Engineer: How does a small helical binder grip a site where exposed leucines and aromatic rings lie among charged side chains? It has to cover the greasy parts without leaving polar groups stranded. The target is a bacterial luciferase domain-containing protein, and the minibinder has 65 residues.

Target sequence: MSVKGAQVRITQSVTSWAGVTVQPHRFGGVEYVIGKREVGHIHGDHMVDIPFPKKVRDVLVAEGRAQPHHLLPETGWISFYLWQEEDVENAIALFRESYKIAQKQKSKSLEV

Starting binder: SARRERMIKRLKEIANEGAKKGLSFEEVLKLINQALKEEYPDDDPDWEVVKVAEDLLVIYGILHQ

Predicted starting complex, target first:
Amino acid sequence: MSVKGAQVRITQSVTSWAGVTVQPHRFGGVEYVIGKREVGHIHGDHMVDIPFPKKVRDVLVAEGRAQPHHLLPETGWISFYLWQEEDVENAIALFRESYKIAQKQKSKSLEV
Amino acid sequence: SARRERMIKRLKEIANEGAKKGLSFEEVLKLINQALKEEYPDDDPDWEVVKVAEDLLVIYGILHQ
Repeated sequence: MSVKGAQVRITQSVTSWAGVTVQPHRFGGVEYVIGKREVGHIHGDHMVDIPFPKKVRDVLVAEGRAQPHHLLPETGWISFYLWQEEDVENAIALFRESYKIAQKQKSKSLEV
Repeated sequence: SARRERMIKRLKEIANEGAKKGLSFEEVLKLINQALKEEYPDDDPDWEVVKVAEDLLVIYGILHQ
């Protein structure tokens, strides 16, 4: 599974959003960041992993838009695989949702 | 935070003890996910804790295939 050029195209779109920067991710991928918060990352032209609150992740999975993270199903992270051309725009839409959440209220830091 | 640091230490201990005992990737994967569910049953896991968990699993899978 892959969509030729997906990493370049997704990166071009996501980094055009205010405050988003890109940095290396392991195995030749990249991750998109706003401030200290990861918006998500992409593994080549093959798949993306994107963080969400668990309740949002559950809705996305129920709607068939994503799968639970391939290693960490007990979190709110999702995995989305790139099989065909329209999956590029679908991945960008998922990154956009994560970006909107990251711009809103941050999780509380608890020191107890 | 103390909760974050305690959980990161717990996850690292799971991976280290797994390596000492010769546990498979699948066994350590299960243990790490059980620990996350146990610590965060009704709330979202701390973002840095999740990143540590992913890193540990990736490294464990490379080293103990």

Analyst: Every structure and binding effect here is computed, not measured in a laboratory. The binder's second and third helices flank the target loop carrying Leu71 and Leu72, and the turn between them meets target Lys54. I call target residues "target"; all others are the binder's.

Engineer: Is the binder worse after Leu29Met+Pro41Ala than at the start?

Analyst: No, it is predicted to bind better and becomes the current lead. Met29, in helix 2, rests on target Leu71 as leucine did, and loop residue 41 still only grazes target Lys54. Asn33 gains a hydrogen bond to the target Glu74 backbone, while Lys51 loses its salt bridge to target Glu38. Neither substitution can be credited alone.

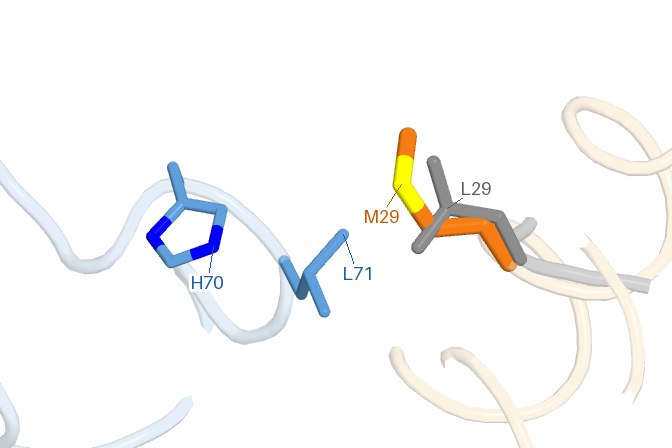
Leu29Met beside target His70 and Leu71, with the old side chain gray, the new one orange and target residues blue. Each close-up shows one of several predicted models, with close polar atoms joined by dashes; the discussion ignores those that don't recur across predictions.

Engineer: Does Met29Ile+Asp42Asn make it less effective?

Analyst: Yes, less effective in the model. Ile29 still meets target Leu71, and loop position 42 has no lasting contact either way, but Pro45 leaves target Thr75. A branched side chain may fit less easily than flexible methionine, though the contacts do not settle it.

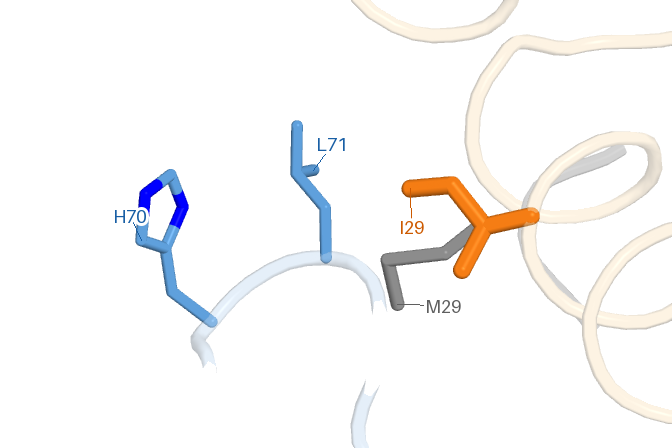
Met29Ile beside target His70 and Leu71.

Engineer: Can Asn33Gln+Ile62Phe be regarded as beneficial?

Analyst: No, it is predicted to be severely detrimental, with no reliable bound structure. Asn33, in helix 2, hydrogen-bonds to the backbone of target Leu71 and Glu74, and an extra methylene could overshoot both. Ile62, in helix 3, lay against target Phe27, where a ring might also be too bulky.

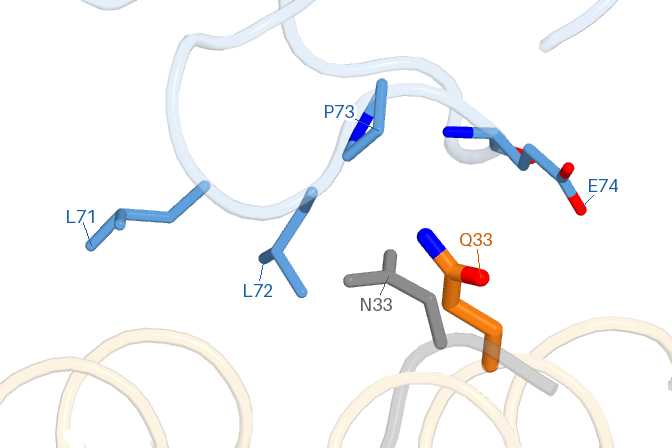
Asn33Gln with target Leu71, Leu72, Pro73 and Glu74.

Engineer: What is your verdict on Leu57Glu+Val58Thr?

Analyst: Strongly unfavourable; predicted binding falls and the placement becomes uncertain. In helix 3, Leu57 covered target Leu71, and Val58 touched target Arg26 and Phe27. Putting a charge and a hydroxyl there probably costs hydration without repaying it.

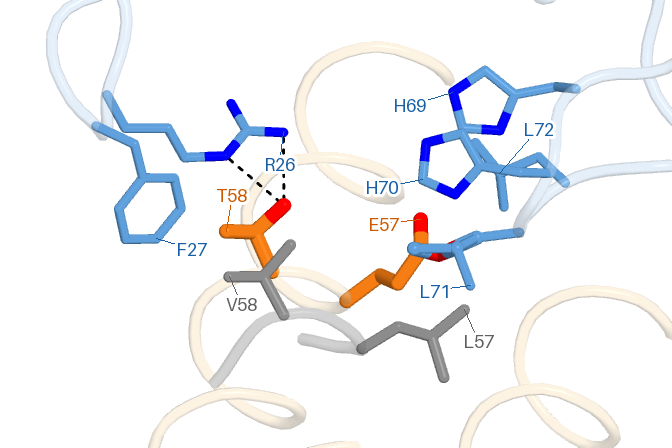
Leu57Glu+Val58Thr near target Arg26, Phe27, Leu71 and Leu72.

Engineer: Could Asp43Asn+Ala53Phe boost binding?

Analyst: No, it likely reduces binding sharply, and the model finds no convincing arrangement. Loop residue Asp43 bonded to target Lys54 through its backbone, which asparagine could also do. I suspect Phe53 more, since the small Ala53 in helix 3 already touches target Leu72.

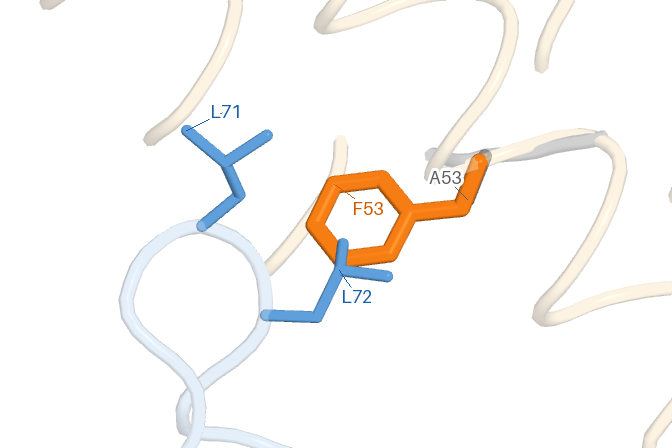
Ala53Phe laid onto the earlier design's pose, beside target Leu71 and Leu72.

Engineer: Does Trp47Tyr+Val50Phe weaken binding?

Analyst: Yes, the prediction is weaker, despite broader contact by both helix 3 residues. Trp47 only brushed the target in the current lead, whereas Tyr47 lies on target Arg37, Glu38 and Trp77 and hydrogen-bonds to that glutamate. Phe50 adds target His69 and Leu72 to valine's partners, target Thr75 and Trp77. However, Asp43 loses target Lys54 and Ile62 loses target Phe27, so the rings may shift the whole binder.

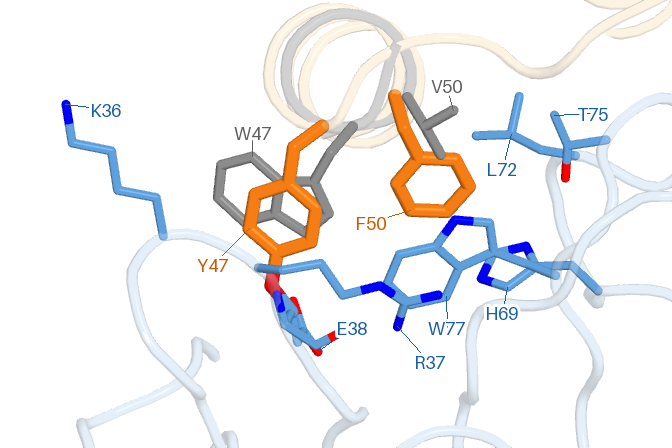
Trp47Tyr+Val50Phe near target Arg37, Glu38, His69, Thr75 and Trp77.

Engineer: Is the binder worse after Phe25Ile+Asn33Leu than the current lead?

Analyst: Yes, far worse by prediction, and its position is unresolved. Leucine is about asparagine's size but cannot form its side-chain hydrogen bonds to the target loop. Helix 2 also loses the Phe25 ring that covered target Leu71, so either change could be responsible.

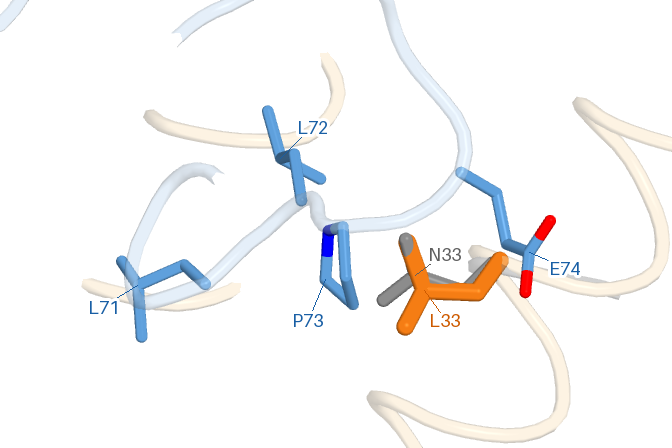
Asn33Leu laid onto the earlier design's pose, with target Leu71, Leu72, Pro73 and Glu74.

Engineer: Does Asp43Asn+Leu57Met make it less effective?

Analyst: Yes, it is expected to be less effective. Met57 reaches target Leu72 as well as Leu71, but Asn33 loses target Leu72 and its bond to target Glu74. Asn43 keeps its backbone bond to target Lys54, while Ala41 replaces Tyr40 as another partner. Because this mutant still docks, Phe53 looks the likelier cause of the earlier collapse with Asn43.

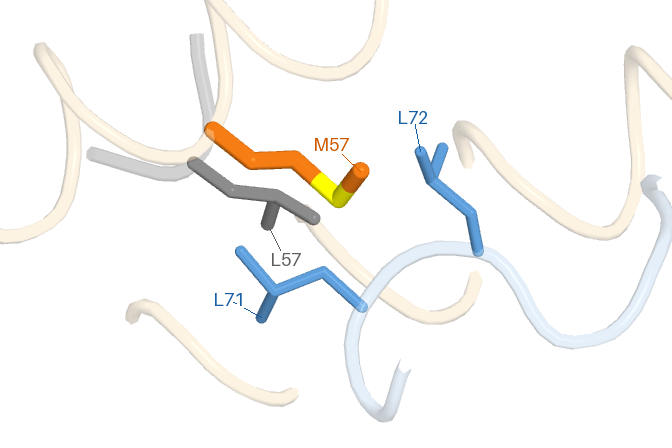
Leu57Met beside target Leu71 and Leu72.

Engineer: Is Glu54Ala+Val58Ala beneficial?

Analyst: No, it is computed to be about inconsequential, so the current lead stays. Glu54, in helix 3, formed a salt bridge with target Arg26 but sat near the like charge of target Asp49. Alanine removes both attraction and repulsion, which may cancel. Ala58 still reaches target Phe27.

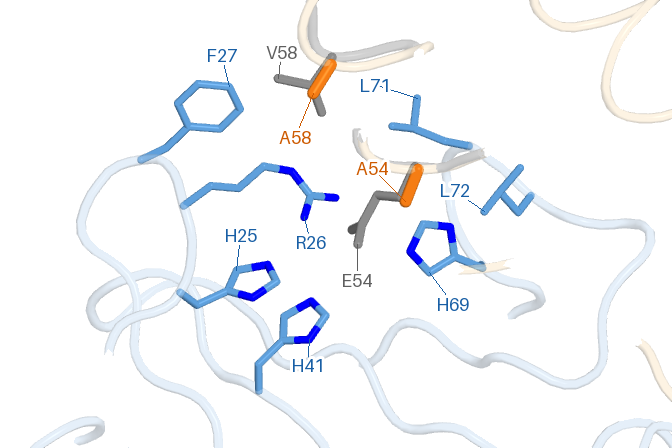
Glu54Ala+Val58Ala near target Arg26, Phe27, His69 and Leu72.

Engineer: How would you judge Val50Leu+Glu54Pro?

Analyst: Very unfavourable; modelled binding drops, with no dependable complex. Losing the glutamate was tolerated in the alanine mutant, so I suspect proline, which lacks the backbone NH a helix needs. Leu50 might also crowd target Thr75 and Trp77.

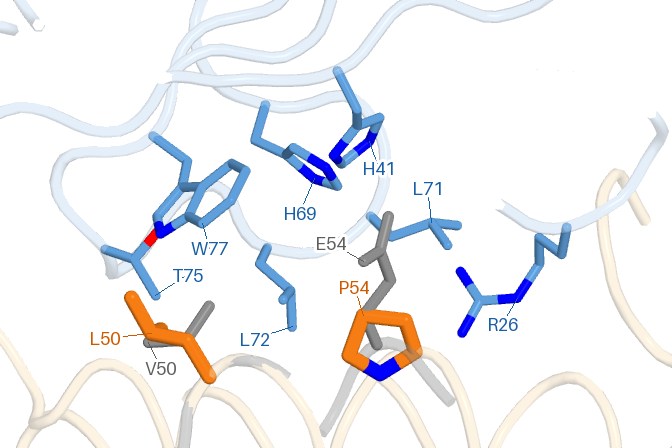
Val50Leu+Glu54Pro laid onto the earlier design's pose, near target Arg26, His69, Thr75 and Trp77.

Engineer: Could Tyr40Asn+Glu54Tyr boost binding?

Analyst: Yes, it likely does, and it becomes the current lead. Tyr54 gives up the salt bridge but spreads across target His25, Arg26, Phe27, His69, Leu71 and Leu72, hydrogen-bonding to the first. An uncharged ring plausibly suits this partly aromatic surface and avoids repelling target Asp49. Asn40, in the loop, keeps the backbone bond to target Lys54, and its contribution is not isolated.

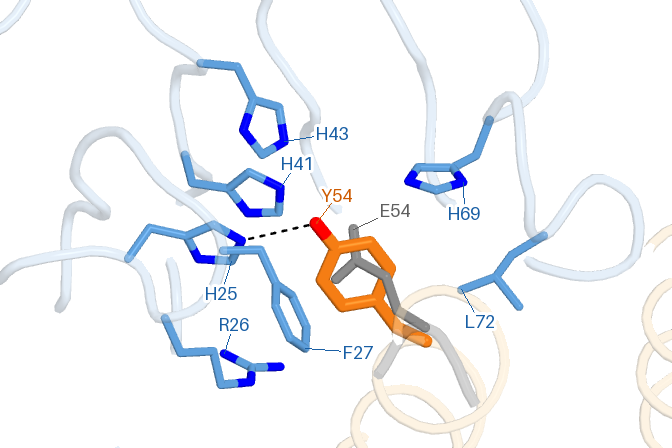
Glu54Tyr among target His25, Arg26, Phe27, His69 and Leu72.

Engineer: Does Leu36His+Pro45Ser weaken binding?

Analyst: Yes, greatly in the prediction, leaving no trustworthy docking. Leu36, in helix 2, only skimmed target Leu72 and Thr75, and Pro45 lay on the latter. Such modest contacts hardly explain the loss; these residues may support the binder's own core and turn.

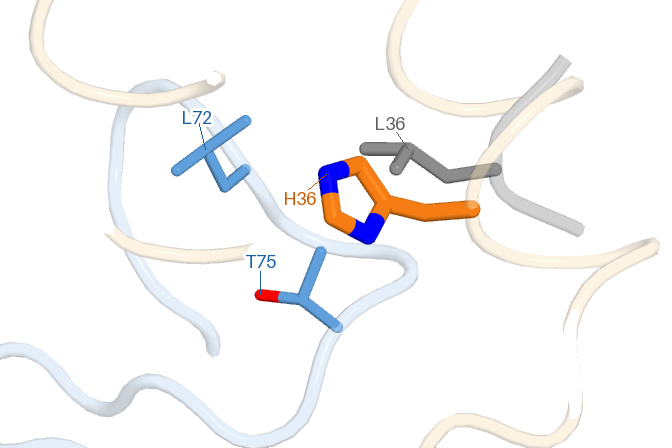
Leu36His beside target Leu72 and Thr75.

Engineer: Is the binder worse after Asn40Tyr+Trp47Gln?

Analyst: No, it is predicted to bind better, and this is now the current lead. Trp47 lay on target Arg37 and Glu38; Gln47 hydrogen-bonds to the target Glu38 backbone and rests against that residue and target Trp77. An amide may suit this strand better than a bulky ring. Ala53 and Leu57 pick up target Leu72, although Tyr54 loses target His25 and Pro45 loses target Thr75. Restored Tyr40 keeps the same backbone bond and could share the credit.

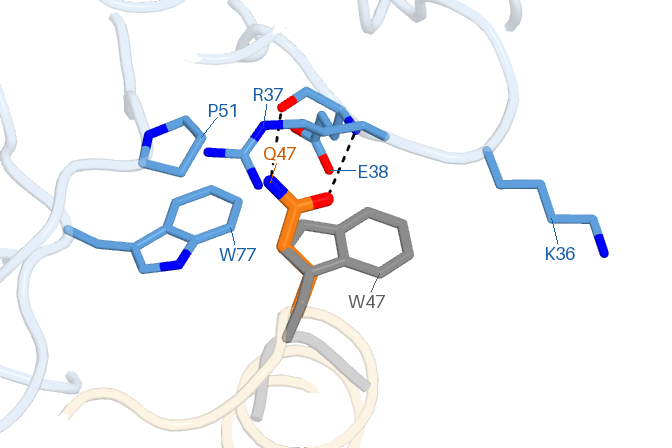
Trp47Gln near target Lys36, Arg37, Glu38 and Trp77.

Engineer: Does Asp43Gln+Gln47Asn make it less effective?

Analyst: Yes, much less effective as modelled. Asn47 seems too short to reach the target Glu38 backbone and merely grazes target Arg37. Both Gln43 and Tyr40 lose their hold on target Lys54, and Ala53 and Leu57 leave target Leu72. Tyr54 regains target His25, apparently little compensation.

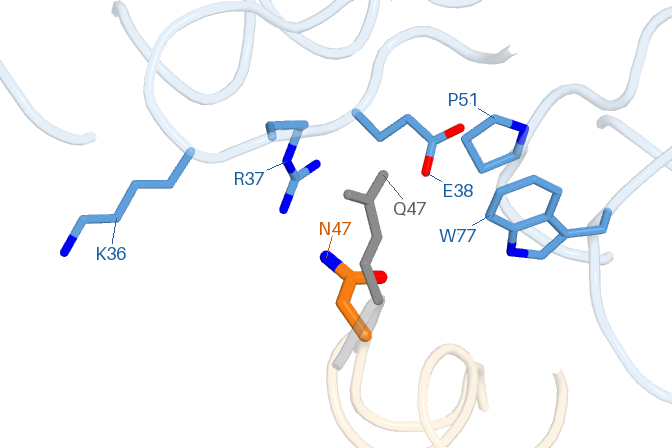
Gln47Asn near target Lys36, Arg37, Glu38 and Trp77.

Engineer: Would Ile32Val+Ala53Phe be beneficial?

Analyst: No, it is predicted to be highly detrimental, with no settled binding mode. Ile32, in helix 2, scarcely met target Leu72, and valine is a small change. Both mutants containing Phe53 fare this badly, suggesting there is no room for a ring against that leucine.

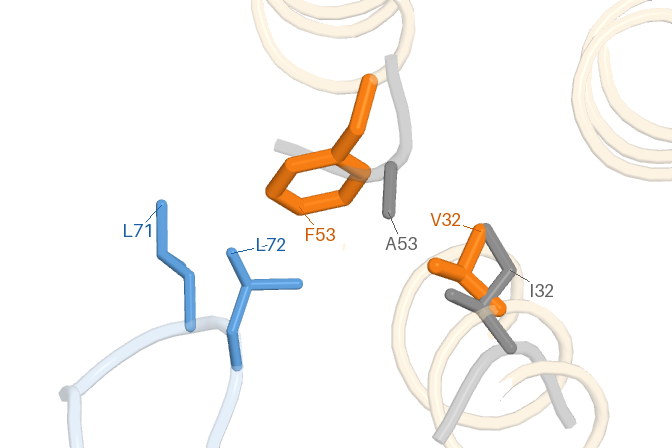
Ile32Val+Ala53Phe beside target Leu71 and Leu72.

Engineer: What verdict does Ile32Met+Tyr40His get?

Analyst: Neutral; predicted binding is roughly flat, and the current lead stands. Met32 loses a marginal touch on target Leu72. His40 bonds to target Lys54 through its backbone, as tyrosine and asparagine did, so that bond appears tolerant of different side chains.

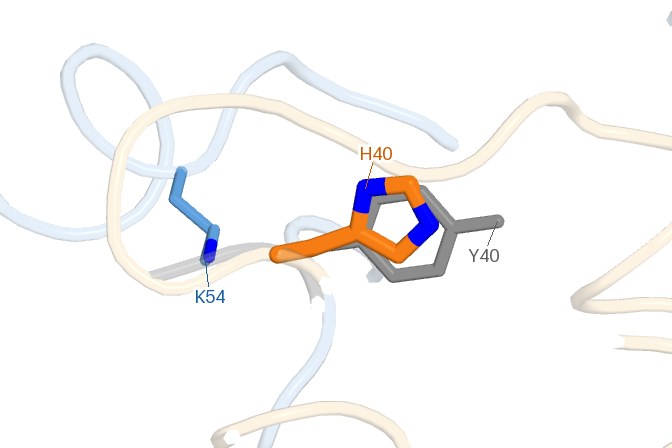
Tyr40His beside target Lys54.

Engineer: Could Asn33Ile+Val58Tyr boost binding?

Analyst: No, it likely reduces binding steeply, and the model cannot place the binder with confidence. Ile33 cannot replace asparagine's hydrogen bonds, and Tyr58 may crowd target Phe27, where valine fitted. Every Asn33 replacement fares this way, though each comes with a second substitution.

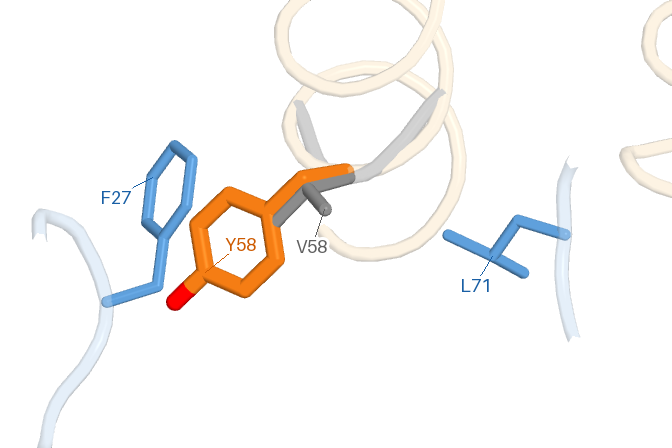
Val58Tyr laid onto the earlier design's pose, beside target Phe27 and Leu71.

Engineer: Which design comes out best overall?

Analyst: The one carrying Leu29Met+Pro41Ala+Trp47Gln+Glu54Tyr. It is predicted to bind far better than the start, with a confidently modelled interface.

Final binder: SARRERMIKRLKEIANEGAKKGLSFEEVMKLINQALKEEYADDDPDQEVVKVAYDLLVIYGILHQ

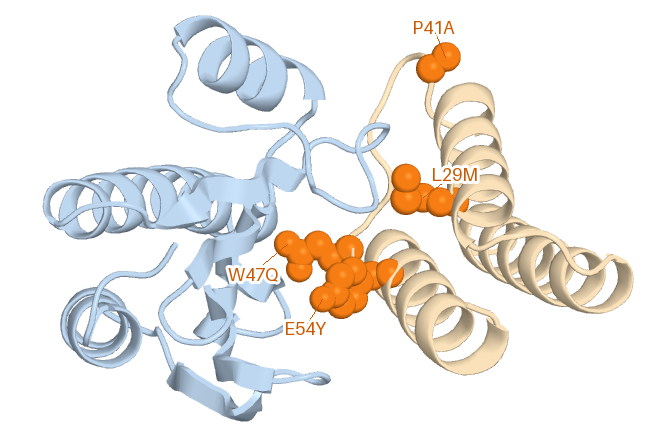
The whole final complex, with the target pale blue, the binder pale orange and side chains that differ from the start as orange spheres.

Engineer: So what does this target want from a binder?

Analyst: The predictions favor nonpolar cover for target Leu71 from Phe25, Met29 and Leu57, with Asn33 bonding to that loop's backbone. They favor small side chains at 53 against target Leu72, at 50 against target Thr75 and Trp77, and at 58 against target Phe27. A ring suits position 54, where tyrosine meets target Phe27, His69 and Leu71, while Asp55 pairs with target Arg26. Gln47 supplies an amide long enough to reach the target Glu38 backbone, and the turn at 40, 43 and 44 holds target Lys54 by hydrogen bonds involving backbone atoms.

Since substitutions come in pairs, the warnings are inferences: avoid replacing Asn33, adding bulk at 50, 53 or 58, placing a charge at 57 or proline within helix 3, and disturbing Leu36 and Pro45. Extra contacts appear worthwhile only when the rest of the interface stays seated.